# Shaping a nanobody against a Streptomyces oxidoreductase

The target is a TIGR03618 family F420-dependent PPOX class oxidoreductase from an unclassified Streptomyces, possibly a single domain of it. The site comprises a helix, the proline-rich loop after it and the start of a strand.

Target sequence: MSRRATPGLSAVARSFLTGPRTATLATLRPDDTPHVTPVRFAFDAATGLVRVTTQAGARKARNVAAGGPAARIALCQADGIRWVTLEGRATVTHDPAHLAEAVRRYTERYRTPPHDPPDLVVIEIAVDRALSLNL

Starting nanobody: QVQLQESGGGLVQPGGSLRLSCAASGSTSSIDDMGWYRQVPGKERELVATIFSDGDTIFADSARGRFTISRGNAKNTVYLQMNNLKPEDTAVYYCWSATIRGRYTQTWGQGTQVTVSS

Predicted starting complex, target first:
């Protein structure tokens, strides 16, 4: 698999994204109002994917599913005045191979398995835009 | 559906070794990942080591270089070899497994005490 850089991210910004910090995820409800909650995530710089595990019934998962292939969402990790926002199109899947990868990366980042609701899914964000400050 | 049974805990002197074993029963063909976590009273469970379905492993920093993790031939047993044990390794050690096919589920064992003291 060939390695490629995520657009708009410096080496410092990538290093900032490797710690076990939480982030804020923004999705749109069907009525175009924002939904914003803290999440745990893992960023794969080699593929440009962000993975967020959640339950299928969660608002964020339903928002992504309702938006279809055009759904755009944003994730922001901040530490004081330093922050990175990752934006892209997202999908929701329960495919076992995708779940296995999400669980592995979650465990590597947070040193614990994710919470195991009976309907665990993964939101996958294909990052195509990045914003950062003080990094 | 999956049940986990730990064995091999006990009292050991500093510098000693223990081998923990965990046997899964029930729907064991569906198990993808297995591992070990530990808990000191008053603290949260923390990772010791995980072995994934493809054989890759991760370790807590405190365990790296001293502990090894392996699976048995049938892949329904996981072992933790703990060498050069220290008093700070004293904890209840829990076996953990995950099934990802179909529904993601986790199973925890009842725990086995490891005590490292002179």
């Amino acid at each position: 698999m060939s390695r490629r850089a995520t657009p708009g991210l410096s080496a410092v910004a990538r290093s900032f994204l490797t710690g076990p910090r939480t982030a804020t995820l923004a999705t749109l409800r069907p009525d175009d109002t924002p939904h914003v909650t803290p999440v745990r995530f893992a960023f794969d710089a080699a593929t440009g994917l962000v993975r967020v595990t959640t339950q299928a019934g969660a608002r964020k998962a339903r928002n992504v599913a309702a938006g279809g292939p055009a759904a755009r969402i944003a994730l922001c990790q901040a530490d004081g005045i330093r922050w990175v926002t990752l934006e892209g199109r997202a999908t929701v899947t329960h495919d076992p191979a995708h779940l296995a990868e999400a669980v592995r990366r979650y465990t590597e980042r947070y040193r614990t398995p994710p919470h195991d609701p009976p309907d665990l899914v993964v939101i996958e964000i294909a990052v195509d835009r990045a914003l950062s400050l003080n990094l | 559906q999956v049940q986990l049974q730990e064995s091999g805990g006990g009292l050991v002197q500093p510098g000693g070794s223990l081998r923990l074993s965990c046997a899964a029963s029930g729907s064991t063909s569906s198990i993808d990942d297995m591992g070990w976590y530990r808990q000191v009273p008053g603290k949260e469970r923390e990772l010791v080591a995980t072995i994934f379905s493809d054989g890759d492993t991760i370790f807590a920093d405190s365990a790296r270089g001293r502990f090894t993790i392996s699976r048995g031939n049938a892949k329904n047993t996981v072992y933790l070899q703990m060498n050069n044990l220290k008093p700070e390794d004293t904890a209840v050690y829990y076996c953990w497994s995950a099934t990802i096919r179909g529904r993601y589920t986790q199973t925890w064992g009842q725990g086995t005490q490891v005590t490292v003291s002179s």

All structures and outcomes here were computed, and none has been tested experimentally. Residues are numbered sequentially along each chain, without an antibody numbering scheme. Every substitution was in the nanobody and was made on the current lead, initially the starting sequence.

## CDR2 and the end of the helix

The first design carried Ile58→Thr/Phe59→Tyr. Ile58 had packed against target Thr107 and Glu108, and the Phe59 backbone had hydrogen-bonded to target Arg111. Predicted affinity decreased sharply, and no reliable pose emerged. Both substitutions added hydroxyls, perhaps where nonpolar surface fitted better.

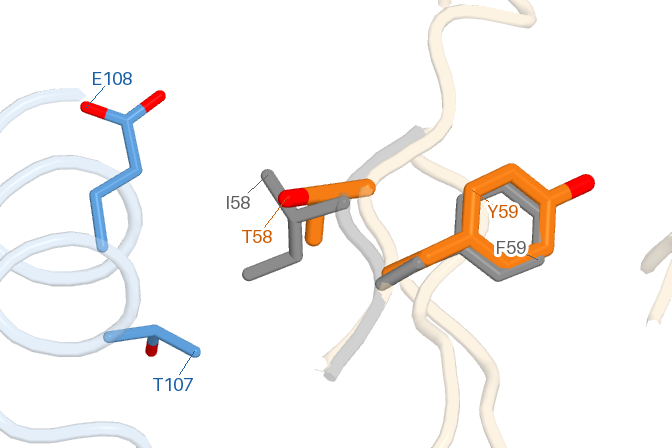
Ile58→Thr/Phe59→Tyr overlaid on the earlier pose by target Thr107 and Glu108, with old side chains gray, new ones orange and target residues blue. Only one of the repeated predictions is pictured each time, with dashes for its possible hydrogen bonds; the description keeps to bonds found in a majority of the models.

## The loops around the helix face

Ser29→Phe/Arg101→Ser replaced a CDR1 residue with no steady target contact and a CDR3 residue that grazed target Pro96. The design outperformed in silico and became the current lead. Neither new residue touched the target consistently, so contacts did not explain the gain.

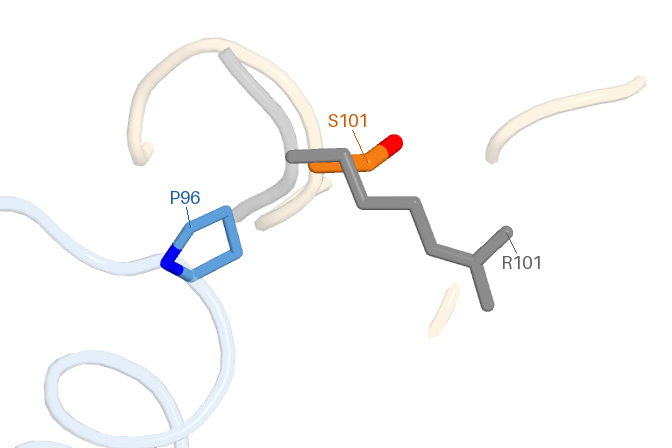
Arg101→Ser near target Pro96.

Ile100→Leu altered a CDR3 side chain resting on target Ala100. The modelled interaction got weaker. Leucine lay against target Pro96 instead, and binder Arg103 gained a hydrogen bond to the target Pro118 backbone. Binder Tyr104 lost its packing on target Pro114 and Asp116 and picked up Pro96 and Leu99. Isoleucine's shape may have held CDR3 in a better position.

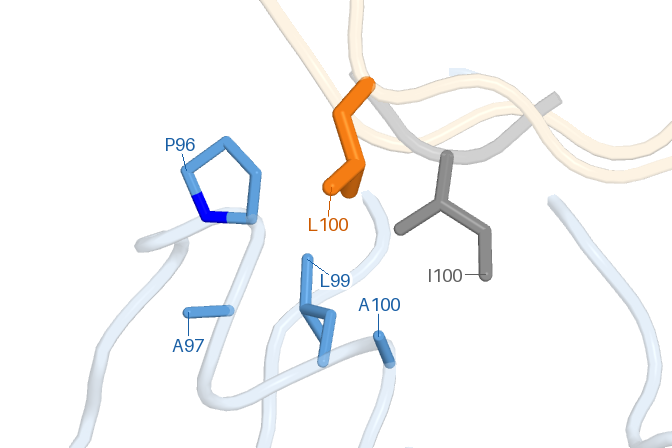
Ile100→Leu beside target Pro96, Ala97, Leu99 and Ala100.

Next came Asp54→Tyr/Tyr104→Phe. Asp54 had formed a salt bridge with target Arg104. Tyr104 had packed among target Val103, Pro114, His115, Asp116 and Leu120 and hydrogen-bonded to the Pro114 backbone. The pair was predicted to weaken binding greatly, leaving no trustworthy pose. Losing the charge, losing the hydroxyl or adding bulk at position 54 could each have contributed.

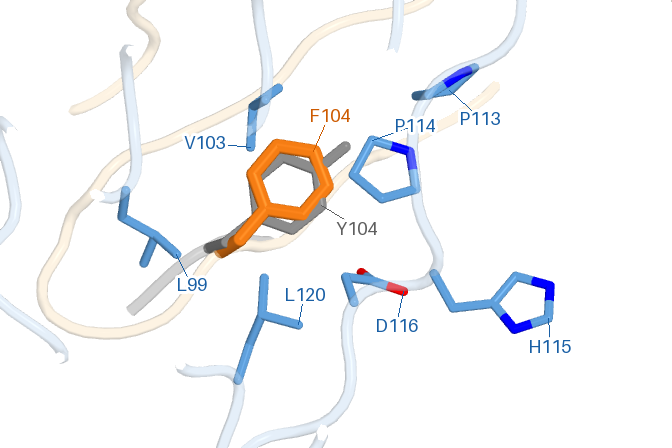
Tyr104→Phe superposed on the earlier pose, among target Leu99, Val103, Pro113 to Asp116 and Leu120.

## CDR3 along the proline-rich loop

Thr105→Arg changed a residue that only brushed target Asp116. Predicted affinity increased, making this the current lead. Arg105 also just brushed Asp116, but binder Arg103 gained a hydrogen bond to that residue's backbone. Positive charge near the aspartate, or a small loop adjustment, may have helped.

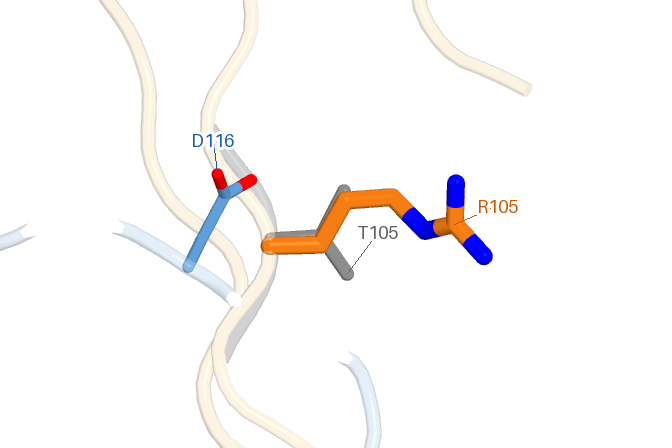
Thr105→Arg beside target Asp116.

Asp56→Gly/Arg105→Pro removed a salt bridge to target Arg104 and the light touch on target Asp116. This design underperformed badly in silico and could not be placed with confidence. Proline lacks a backbone NH and may have distorted CDR3, although the glycine could also have mattered.

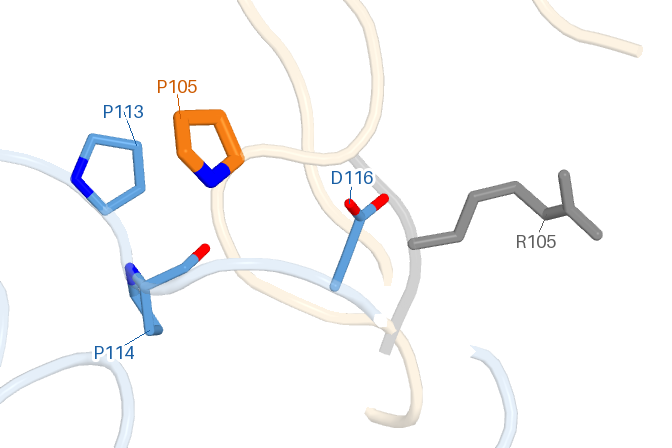
Arg105→Pro laid onto the earlier pose, near target Pro113, Pro114 and Asp116.

## CDR1 and CDR3 beside the helix

Asp33→Phe/Gly102→Pro changed residues in CDR1 and CDR3 that had no steady target contact. The design was predicted to bind more tightly and took over as the current lead. Phe33 packed on target Ala100 and Val103, while Pro102 made no lasting contact. Binder Gln106 gained a hydrogen bond to target Asp116, though the Asp54 salt bridge and the Arg103 hydrogen bond were lost. The ring plausibly covered a nonpolar patch while proline stiffened CDR3, but their contributions could not be separated.

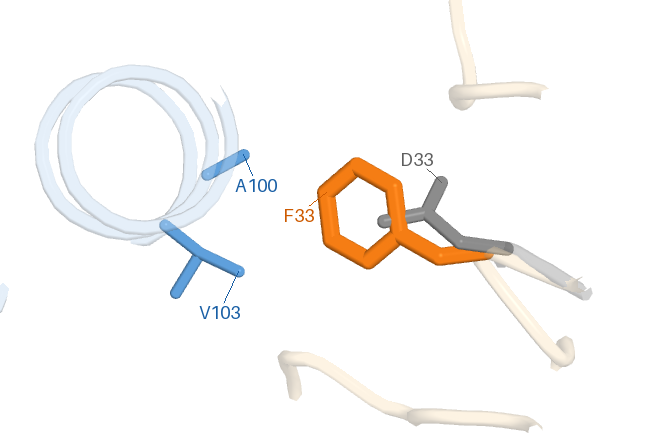
Asp33→Phe beside target Ala100 and Val103.

In Phe52→Arg/Tyr104→Glu, the old Phe52 had lain against target Arg104, and Tyr104 had bridged helix and loop, now touching target Leu99 too. The modelled interaction got far weaker, with no dependable pose. Each new charge probably faced a like one, arginine near target Arg104 and glutamate near target Asp116.

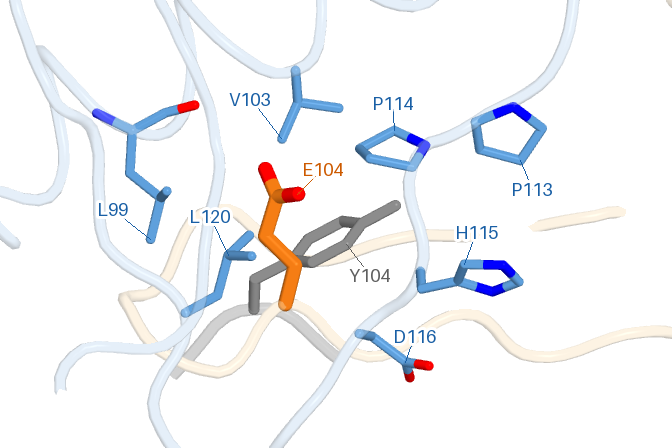
Tyr104→Glu overlaid on the earlier pose, amid target Leu99, Val103, Pro113 to Asp116 and Leu120.

Ser30→Gly/Pro102→Gly involved two residues without stable contact with the target. Predicted affinity decreased steeply. Neither glycine made steady contact, and binder Phe33 additionally touched target Arg104. Contacts did not account for the loss, but more flexible loops may have been costlier to order.

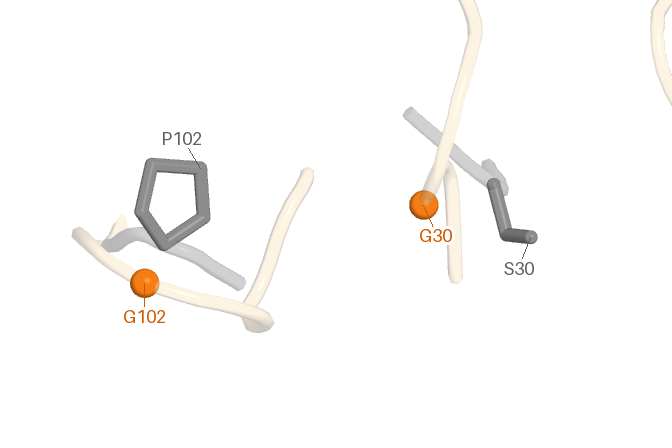
Pro102→Gly and Ser30→Gly, with no target residue close enough to draw.

Phe33→Tyr/Ser101→Asp modified the ring on target Ala100 and Val103 and a serine skimming target Pro96. The design was predicted to bind much more weakly, and its pose was uncertain. A hydroxyl or a carboxylate may have been poorly accommodated beside these nonpolar residues.

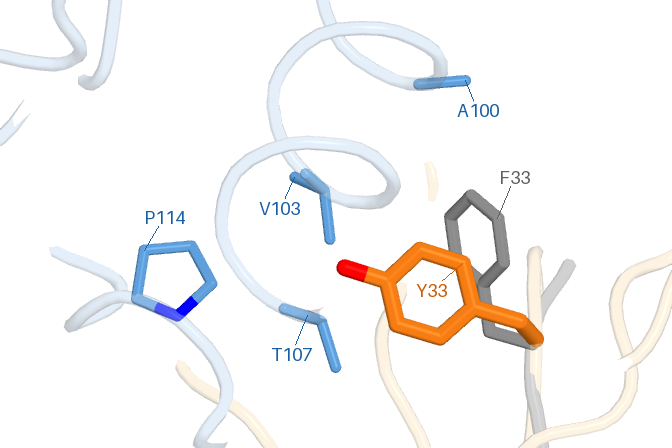
Phe33→Tyr superposed on the earlier pose, near target Ala100, Val103, Thr107 and Pro114.

Phe52→Leu/Tyr104→Asn replaced the ring on target Arg104 and the ring between helix and loop. It strongly underperformed in silico and yielded no convincing pose. Asparagine was probably too short and polar to fill the tyrosine's place, and leucine offered arginine no aromatic face.

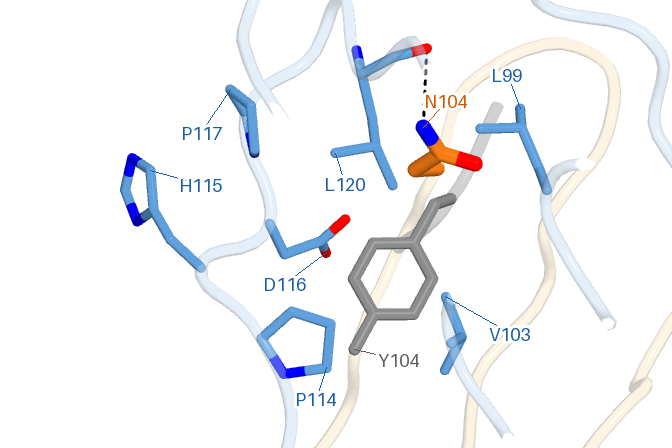
Tyr104→Asn with target Leu99, Val103, Pro114 to Pro117 and Leu120.

## The CDR2 and CDR3 flanks

Asp56→Ser/Phe59→Leu changed an aspartate that by now only grazed target Arg104 and the residue whose backbone bonded to target Arg111. Predicted affinity was essentially unchanged, so the current lead stayed. Both contacts persisted, suggesting that the charge was dispensable here and that the backbone bond needed no aromatic ring.

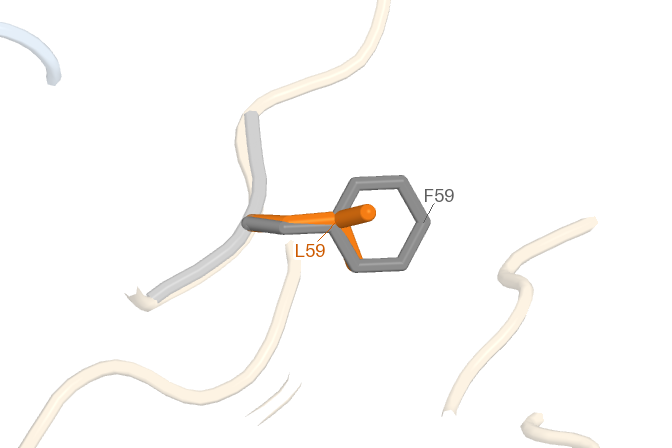
Phe59→Leu, with no target residue near enough to show.

Phe33→Arg/Pro102→Gly exchanged the ring on target Ala100 and Val103 and the proline that made no steady contact. These substitutions were predicted to weaken binding severely, and no pose was reliable. Arginine would have brought charge to a nonpolar patch near target Arg104, while glycine again may have loosened CDR3.

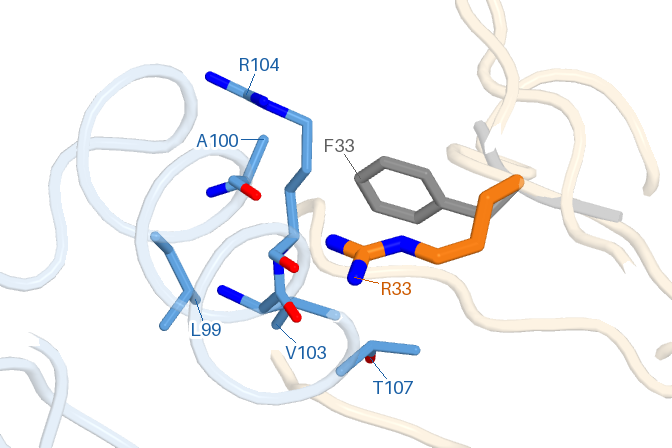
Phe33→Arg laid onto the earlier pose, by target Leu99, Ala100, Val103, Arg104 and Thr107.

Gln106→His altered a residue that hydrogen-bonded to the target Pro114 backbone and held target Asp116 through packing and hydrogen bonds. It performed about equally in silico and was not kept. Histidine retained the backbone bond and packing with Asp116 and added packing on target Pro113, perhaps offsetting the lost hydrogen bonds.

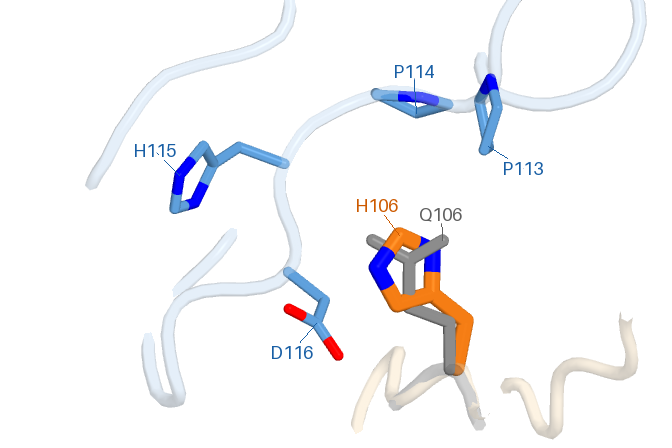
Gln106→His alongside target Pro113, Pro114, His115 and Asp116.

Phe52→Tyr/Ile58→Val changed the residues packing on target Arg104 and on target Thr107 and Glu108, respectively. The modelled interaction stayed comparable, and the current lead remained. Tyr52 still lay on Arg104, and Val58 kept Glu108 but not Thr107. Preserving aromatic and nonpolar character apparently sufficed.

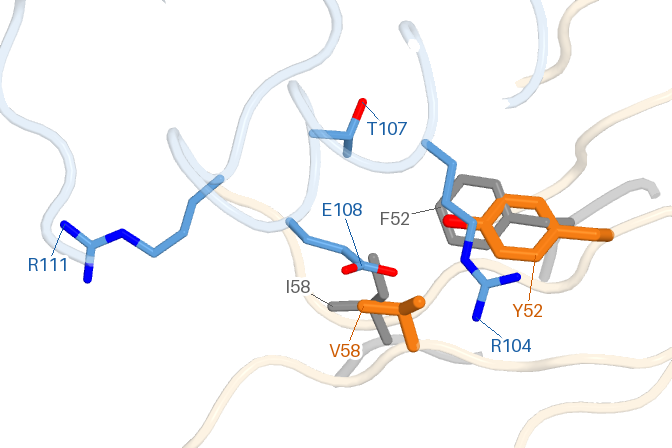
Ile58→Val and Phe52→Tyr near target Arg104, Thr107, Glu108 and Arg111.

With Ile100→Tyr/Gln106→Asn, the outgoing isoleucine had packed on target Pro96, Leu99 and Ala100, and the glutamine had bonded to target Pro114 and Asp116. Predicted affinity decreased substantially. Tyr100 left Pro96 and reached target Val103, while Asn106 kept the bonds involving backbone but lost the other hydrogen bond to Asp116. Binder Tyr104 lost its bond to Pro114. The bulkier ring may have displaced CDR3, and the return of the Asp54 salt bridge and Arg103 hydrogen bond did not compensate.

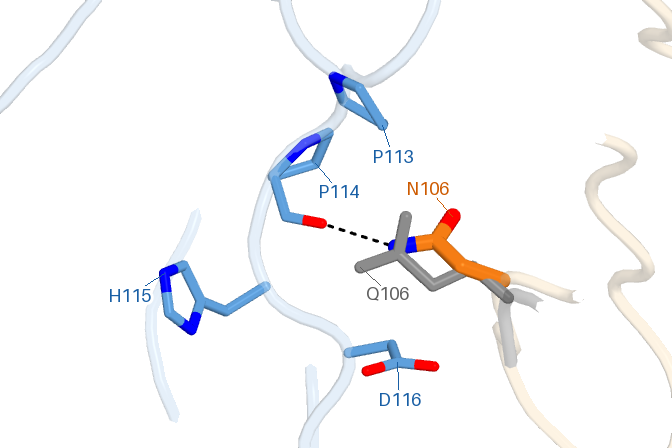
Gln106→Asn next to target Pro113, Pro114, His115 and Asp116.

## The assembled interface

The best design carried Ser29→Phe/Asp33→Phe/Arg101→Ser/Gly102→Pro/Thr105→Arg. It had a confidently modelled interface and was predicted to bind far more tightly than the starting nanobody.

Final nanobody: QVQLQESGGGLVQPGGSLRLSCAASGSTFSIDFMGWYRQVPGKERELVATIFSDGDTIFADSARGRFTISRGNAKNTVYLQMNNLKPEDTAVYYCWSATISPRYRQTWGQGTQVTVSS

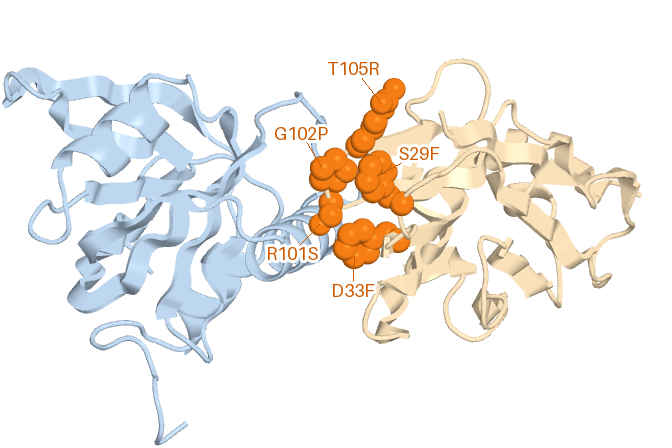
The final complex, with the target pale blue, the binder pale orange and side chains that differ from the start as orange spheres.

Against this target, the predictions favor nonpolar cover on the helix: binder Phe33 over target Ala100 and Val103, and binder Ile100 over target Pro96, Leu99 and Ala100. They favor Tyr104 spanning helix and loop, with a hydrogen bond to the target Pro114 backbone. In CDR2, they favor an aromatic at 52 against target Arg104, isoleucine or valine at 58, and a backbone bond from 59 to target Arg111.

Along the target loop, the predictions favor glutamine or histidine at binder position 106 and arginine at 105, supported by Pro102. The untested binder residues Tyr37, Trp96 and Trp108 packed on target Pro113, and Leu47 on target Arg111. Salt bridges to target Arg104 appeared optional.

The predictions argue against leucine at binder position 100. They also discourage replacing Tyr104, putting polar groups at 33, and placing tyrosine at 100, glycine at 102 or proline at 105, though each of these was tested only alongside another substitution.